Client: The target is bacterial molybdenum cofactor biosynthesis protein B.

Target sequence: MKYKVAIITVSDKSSKGQREDLSGKVIEDMVSSWAEVISYKIVPDEKDLIKKAIIDELDKVDLILTNGGTGLHPRDVTPDATLEIIEKEVPGIAEAMRLVGLAKTKTAMLSRAVAGIKGKTLVINLPGSPKAVRECLEVIIDALPHAIDKLKGDPSECSR

Starting minibinder: SPRSLEALEEELGPVDDEEYRELRRRVPPYYRGYIANTVPAMGNLSPEEREKYYRFLLRLVLRGMERMEAEGADYYDVTFTFRGREFTIILR

Predicted complex (target, then binder):
């Protein structure tokens, strides 16, 4: 596969085995037709461990998809960890996910998810539940190959 | 580069029932659960393969716990590859 993906599940419960990681499975299923998932890990809702998990993947993948920790709970710190790493925010990605989410539930406005770039790697925060992951990925997934191509400096992009 | 689970299996051999009982006793429930979430992500495994790799990951986690303690580390990564995919179990 042309594109390499890392999946990072952020969940206190999944990191302790108290819940099956169904969201990580949804992510893999949805990207597997066009990308290769080359790394998988689960981390607890702790900012330093989330940052470490993201940093460890940056030189290995084109895309990091996190899931979990994007709400208002005091332990929801995935966007905070992500913002400390990325060099450029790509706000349209998170905006699109929230906009479509609002059509399904008002609580979509409470998402603190972000998307951004570090070097040549795109990092996107997805929500925690399997249903919400599928809904958010459906919104953005068709743009991801093109976004990665642009990030890598692919001369075949359409706006040059 | 992380070692492949296939190579580690060849080097170390299977986890027999006696070792498995010791591993289950010594590896805390939360890491056993972490392993139980990792094994399904390793692919479409037969029930026999799932049990074999669950036992083997218990062994790797216990060794990682011993390394973490010996180093005085706040965390330790148990990292391996399987069928070209990298997996990490973070110990703390």
């Amino acid at each position: 596969m042309k594109y390499k993906v890392a999946i990072i599940t952020v969940s206190d419960k999944s990191s302790k085995g108290q819940r099956e990681d169904l969201s990580g499975k949804v992510i893999e299923d949805m990207v597997s037709s066009w990308a290769e998932v080359i790394s998988y890990k689960i981390v607890p809702d702790e900012k330093d461990l989330i940052k470490k998990a993201i940093i460890d993947e940056l030189d290995k993948v084109d895309l990091i998809l996190t899931n979990g920790g994007t709400g208002l709970h005091p332990r929801d710190v995935t966007p905070d960890a992500t913002l400390e790493i990325i060099e450029k925010e790509v706000p349209g990605i998170a905006e699109a996910m929230r906009l479509v989410g609002l059509a399904k539930t008002k609580t979509a406005m409470l998402s603190r998810a972000v998307a951004g770039i570090k070097g040549k790697t795109l990092v996107i925060n997805l929500p925690g539940s399997p249903k919400a992951v599928r809904e958010c990925l459906e919104v953005i997934i068709d743009a991801l190959p093109h976004a990665i191509d642009k990030l890598k400096g692919d001369p075949s992009e359409c706006s040059r | 580069s992380p070692r492949s689970l296939e190579a580690l299996e060849e080097e170390l051999g299977p986890v027999d029932d006696e070792e498995y009982r010791e591993l289950r006793r010594r590896v805390p429930p939360y890491y056993r659960g972490y392993i139980a979430n990792t094994v399904p992500a390793m692919g479409n495994l037969s029930p026999e393969e799932r049990e074999k790799y669950y036992r083997f990951l218990l062994r790797l986690v216990l060794r990682g716990m011993e390394r973490m303690e010996a180093e005085g580390a706040d965390y330790y990564d148990v990292t391996f590859t399987f069928r070209g995919r990298e997996f990490t179990i973070i110990l703390r």

Consultant: Every structure and outcome here is a computed prediction, not a lab measurement.

Client: How would you tag the binder change Tyr34→Trp: better, worse or a tie?

Consultant: Worse, as predicted. Tyr34, in the binder's third helix, rests against target Ile42 and hydrogen-bonds to its backbone. Tryptophan is bulkier and lacks the hydroxyl, so it may fit poorly, but this candidate has no reliable placement on the target to confirm that.

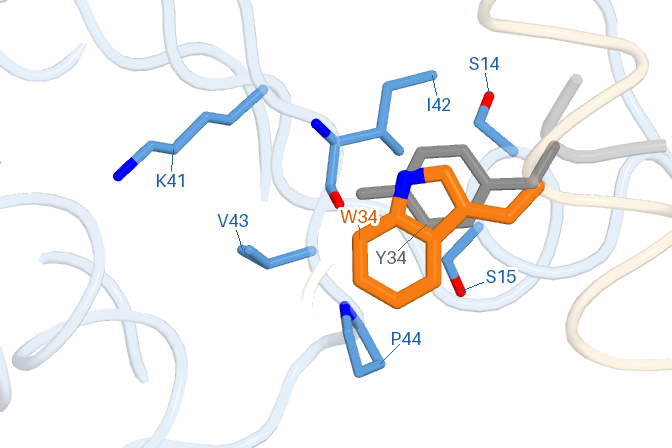
Tyr34→Trp near target Ile42, Val43 and Pro44, with the old side chain gray, the new one orange and target residues blue. Each close-up shows one of several predicted models, with close polar atoms joined by dashes; some don't hold up in repeat predictions, and the text doesn't count them.

Client: Does Ala41→Ile push affinity up or down, in your opinion?

Consultant: Down, in the prediction. Ala41, on the same helix, lies against target Tyr40. With isoleucine the binding arrangement becomes uncertain, perhaps because the side chain is too large for the space.

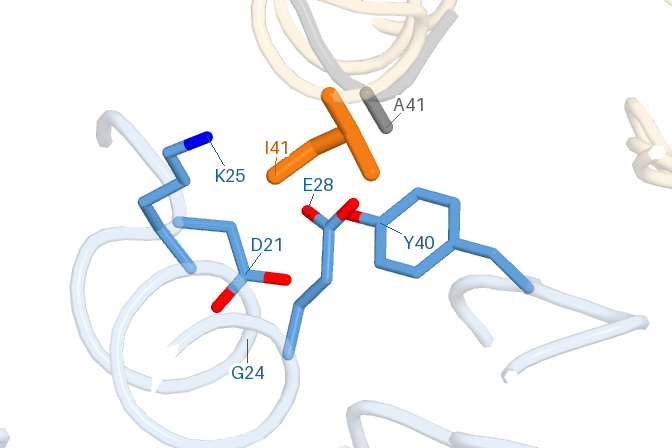
Ala41→Ile beside target Gly24, Lys25 and Tyr40.

Client: Give me a call on Phe87→Val with Arg92→Tyr: keep, cut or indifferent?

Consultant: Cut; predicted binding worsens. Phe87, in the binder's second strand, contacts target Tyr40, while loop residue Arg92 forms a salt bridge with target Glu46 and touches Leu49. The candidate doesn't dock convincingly. Losing either the ring at 87 or the charge at 92 could be responsible.

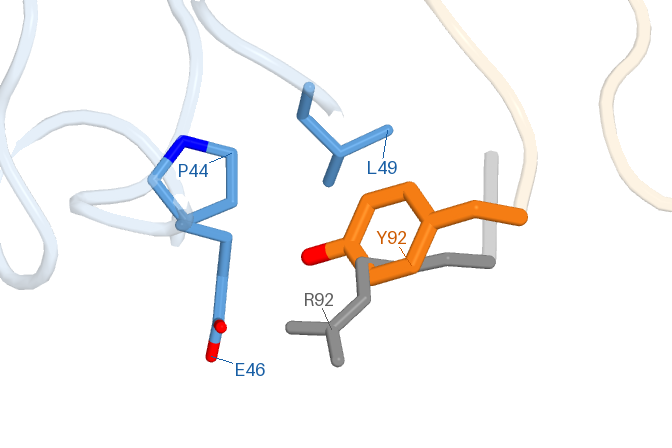
Arg92→Tyr beside target Pro44, Glu46 and Leu49.

Client: I'm worried Asn37→Thr might wreck binding. Should I be?

Consultant: No, it's predicted to enhance it. Asn37, in the third helix, hydrogen-bonds to the target backbone at Ser14, Arg19 and Asp21. Threonine bonds to the backbone at Ser14 and Gly17, keeps the contact with target Ile42 and also leans on Ser14. Binder Tyr30 gains a hydrogen bond to target Ser15, and binder Gly33 a backbone bond to Gly17. The shorter, branched side chain may help the helix settle against this target loop. This becomes the parent sequence.

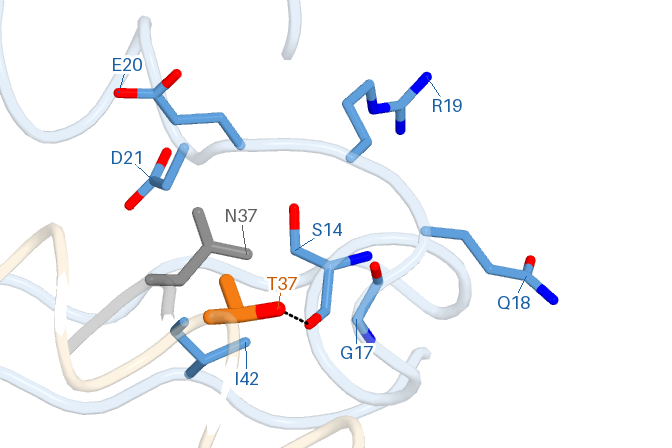
Asn37→Thr among target Ser14, Gly17, Arg19, Asp21 and Ile42.

Client: Suppose Ile90→Asn were present. Would this be a poorer binder?

Consultant: Yes, a far poorer one by prediction. Ile90, in the second strand, only grazes target Val43 and Leu49, yet with asparagine no dependable complex emerges. Such light contacts hardly explain so large a loss, though a polar amide may be unwelcome beside those hydrophobic residues.

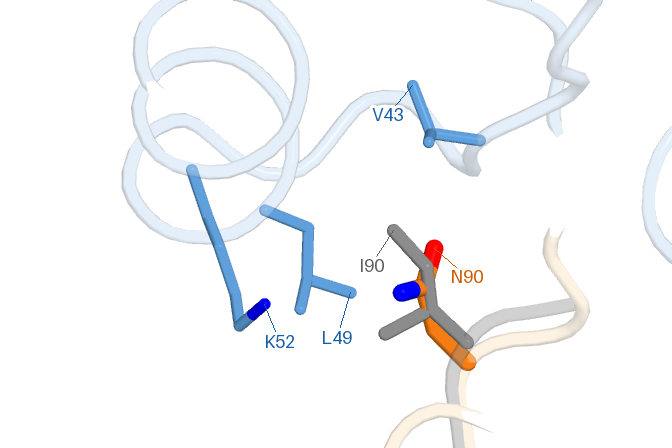
Ile90→Asn near target Val43, Leu49 and Lys52.

Client: Does Ala41→Thr sacrifice binding strength?

Consultant: Yes, a great deal of predicted strength. Threonine still meets target Tyr40, but the new hydrogen bonds from binder Tyr30 and Gly33 disappear, as does binder Arg85's packing against target Glu28. Its hydroxyl may suit this spot poorly and unsettle the helix.

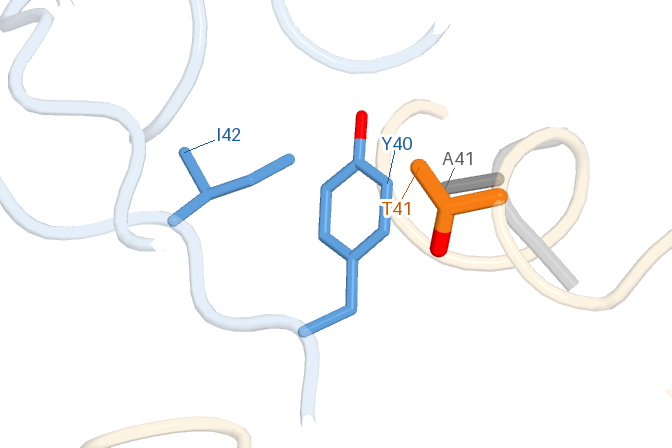
Ala41→Thr beside target Tyr40 and Ile42.

Client: Tag Pro40→Ala with Phe87→Tyr: better, worse or a tie?

Consultant: Better, as modelled. Binder Pro40 just brushes target Lys25, and alanine only skims Glu20 and Lys25. Tyr87 lies against target Tyr40 as phenylalanine does. Binder Tyr34 gains contact with target Ser15, while Gly33 and Thr37 lose their bonds to target Gly17. The contacts don't clearly explain the gain. Removing proline may steady the third helix, but neither change can be credited alone. Both enter the parent sequence.

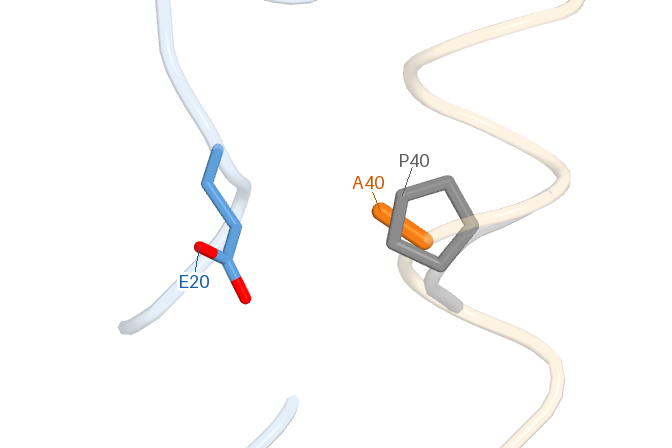
Pro40→Ala near target Glu20.

Client: Which way do you think Ala40→Ile moves affinity?

Consultant: Sharply down, the prediction says. Isoleucine presses against target Glu20, which alanine scarcely reaches. More contact needn't help: a bulky hydrocarbon is probably a poor neighbour for a charged group that prefers water.

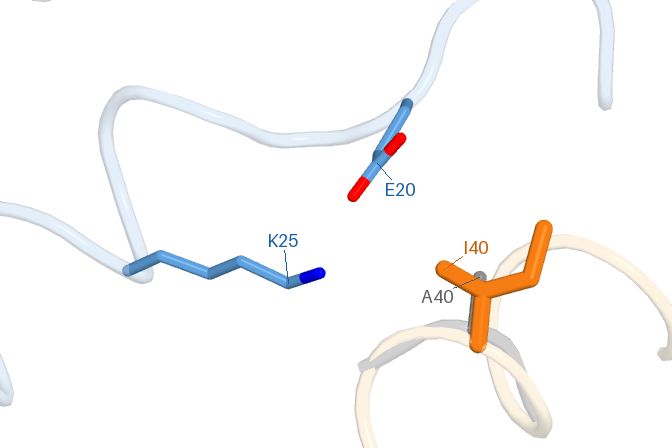
Ala40→Ile near target Glu20 and Lys25.

Client: What's your call on Ile90→Asp: keep, cut or indifferent?

Consultant: Cut; computed binding is far worse. Isoleucine's light contact with target Val43 and Leu49 gives way to a complex with no trustworthy arrangement. Both asparagine and aspartate fare badly, suggesting that this position needs a hydrophobic side chain, one that favors a strand, or both.

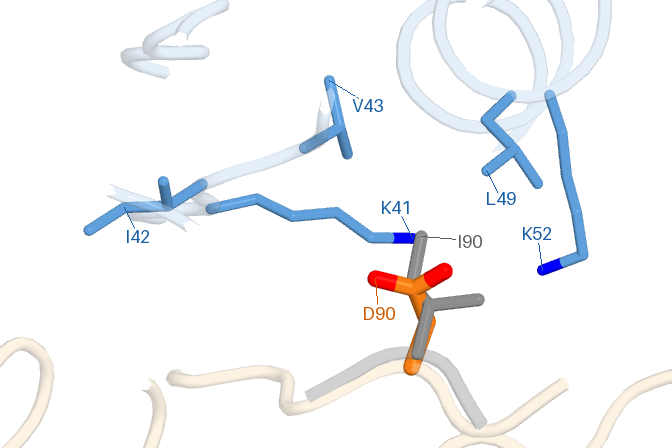
Ile90→Asp near target Ile42, Val43 and Leu49.

Client: Should I worry that Arg92→Ala might damage binding?

Consultant: Yes, binding is predicted to worsen. Alanine makes no lasting contact with the target, giving up the salt bridge to Glu46 and the packing against Leu49. Arginine's charge and reach both seem useful here.

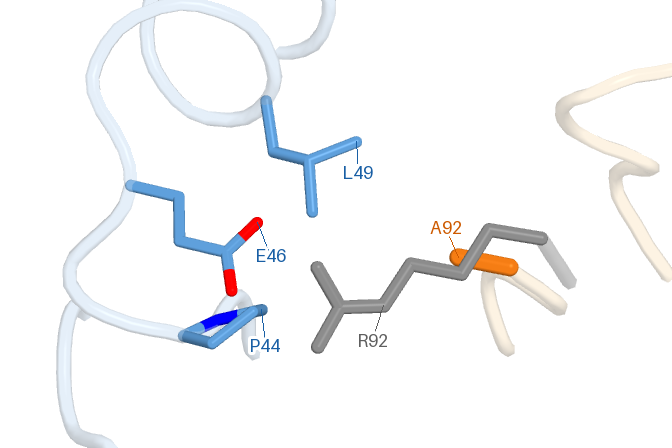
Arg92→Ala beside target Pro44, Glu46 and Leu49.

Client: Suppose the binder carried Tyr75→Glu. Would it bind more poorly?

Consultant: Yes, it's expected to bind far more poorly. Tyr75, in a binder loop, lies against target Leu49 and Lys52, and glutamate retains only the lysine contact. An opposite charge beside that lysine apparently can't replace a ring that also covers the leucine.

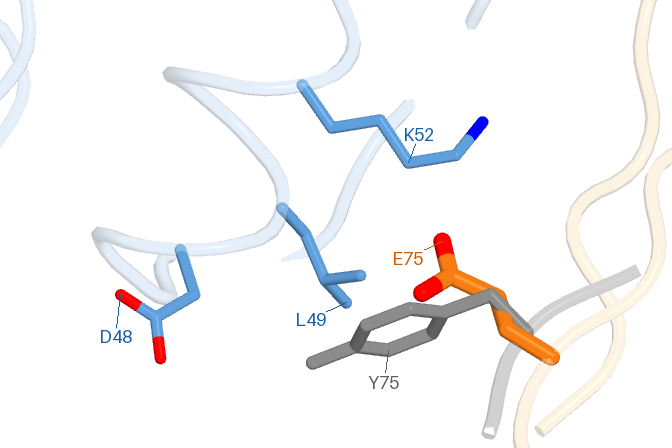
Tyr75→Glu beside target Asp48, Leu49 and Lys52.

Client: Does Ala41→Thr together with Asp77→Tyr cost binding strength?

Consultant: Yes, the predicted cost is large. Binder Ala41 touches target Tyr40, and Asp77, in the first strand, forms a salt bridge with target Lys52 that tyrosine cannot make. The candidate has no clear placement. Since Ala41→Thr alone does badly on an earlier parent sequence, the harm from Asp77→Tyr is unknown.

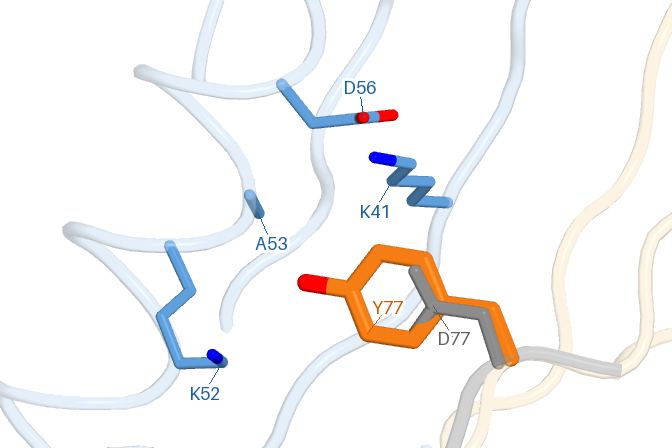
Asp77→Tyr near target Lys41, Lys52 and Asp56.

Client: Which tag fits Ala41→Val: better, worse or a tie?

Consultant: Far better, in the prediction. Valine keeps the contact with target Tyr40, adds Gly24, and the binder shifts. Its Pro29 now meets target Gln18, and its Tyr30 meets Lys13. Binder Tyr34 leaves target Ser15 and moves its hydrogen bond from the backbone of Ile42 to that of Ser11, while binder Thr37 loses its bond to Ser14.

Valine resembles threonine with a methyl replacing the hydroxyl, and is one carbon smaller than isoleucine. That suggests a snug nonpolar site, although those candidates come from different parent sequences. Val41 is carried forward.

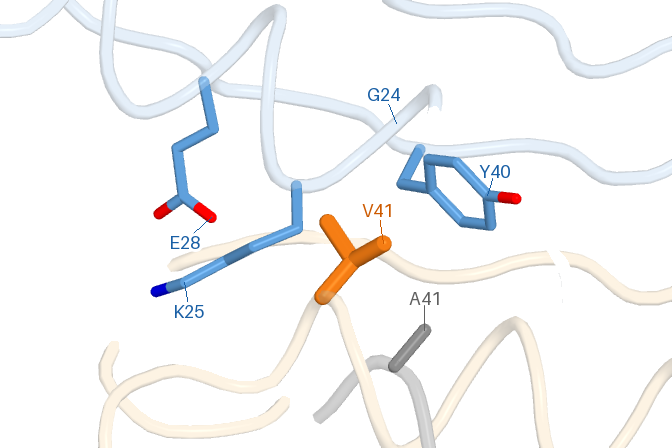
Ala41→Val beside target Gly24, Lys25, Glu28 and Tyr40.

Client: I'd like your opinion on Thr37→Asn. Does affinity rise or fall?

Consultant: Predicted affinity falls steeply. In the shifted arrangement, binder Thr37 hydrogen-bonds to the backbone of target Asp21 and nestles against Asp21 and Ile42. Asparagine keeps Ile42 but bonds to the backbone of Arg19 instead. Binder Pro29, Tyr30 and Tyr34 lose their new contacts, with Tyr30 returning to target Lys16 and Tyr34 to the backbone of Ile42. The shifted fit seems to depend on threonine as well as valine.

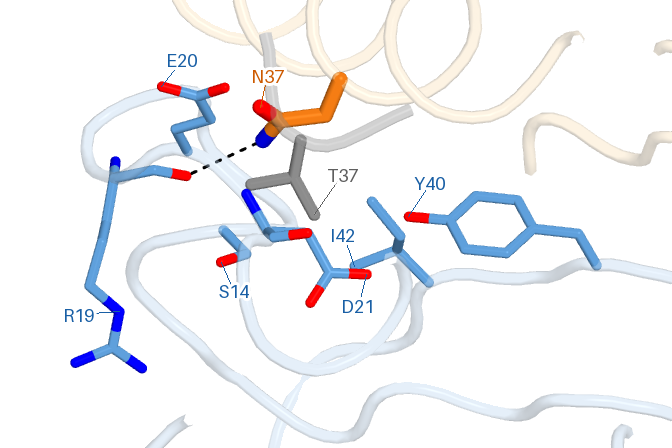
Thr37→Asn among target Arg19, Asp21 and Ile42.

Client: Keep, cut or indifferent on Asp74→Val with Asp77→Arg?

Consultant: Cut; modelled binding is much worse. Binder loop position 74 has no stable target contact either way. Arg77 trades the salt bridge with target Lys52 for one with Asp56, removing a close pairing of like charges. However, binder Tyr34 loses contact with target Val43, Ala40 with target Glu20, and Thr88 its hydrogen bond to target Lys41. A sensible local charge match may disturb the wider fit, but either change could be to blame.

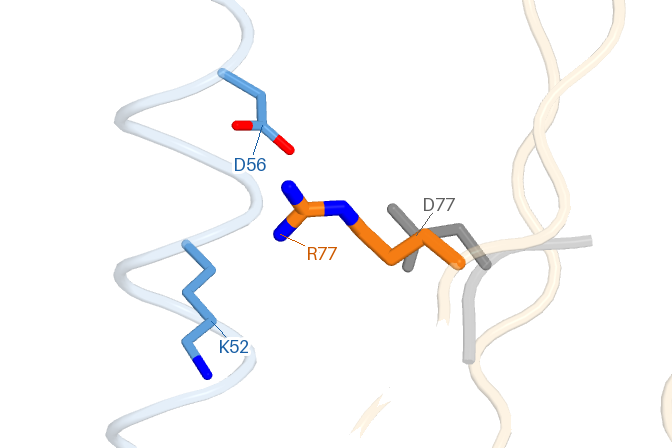
Asp77→Arg beside target Lys52 and Asp56.

Client: Which design comes out best overall?

Consultant: The one carrying Asn37→Thr, Pro40→Ala, Ala41→Val and Phe87→Tyr. It is predicted to bind far better than the start, with a confidently modelled interface.

Its sequence: SPRSLEALEEELGPVDDEEYRELRRRVPPYYRGYIATTVAVMGNLSPEEREKYYRFLLRLVLRGMERMEAEGADYYDVTFTFRGREYTIILR

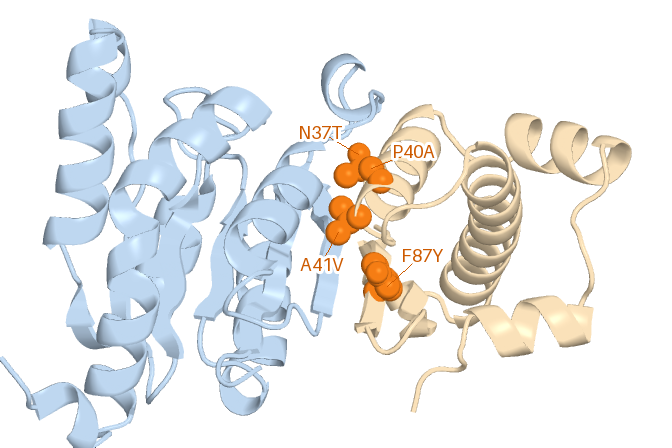
The whole final complex, with the target pale blue, the binder pale orange and side chains that differ from the start as orange spheres.

Client: So what does this target want from a binder?

Consultant: The predictions favor a helix and a strand gathered around target Tyr40 and Ile42. On the binder's helix, they prefer tyrosine at 34 and threonine at 37, each combining packing with a hydrogen bond to the target backbone, and compact, nonpolar valine at 41. Small alanine suits position 40, though its gain over proline appears only together with Tyr87.

On the strand, binder Glu86, Thr88 and Ile90 pair backbone to backbone with target Ile38, Tyr40 and Ile42. An aromatic ring at 87 and a hydrophobic side chain at 90 appear to suit this stretch. Nearby, binder Tyr75 covers target Leu49 and Lys52. Salt bridges join binder Arg92 to target Glu46 and Asp48, and likewise Asp77 to Lys52, Arg85 to Glu28 and Glu86 to Lys60, though of these only Arg92 is changed on its own.

The predictions argue against tryptophan at binder position 34, asparagine at 37, isoleucine at 40 or 41, threonine at 41, glutamate at 75, asparagine or aspartate at 90, and trimming away the long, positive side chain at 92.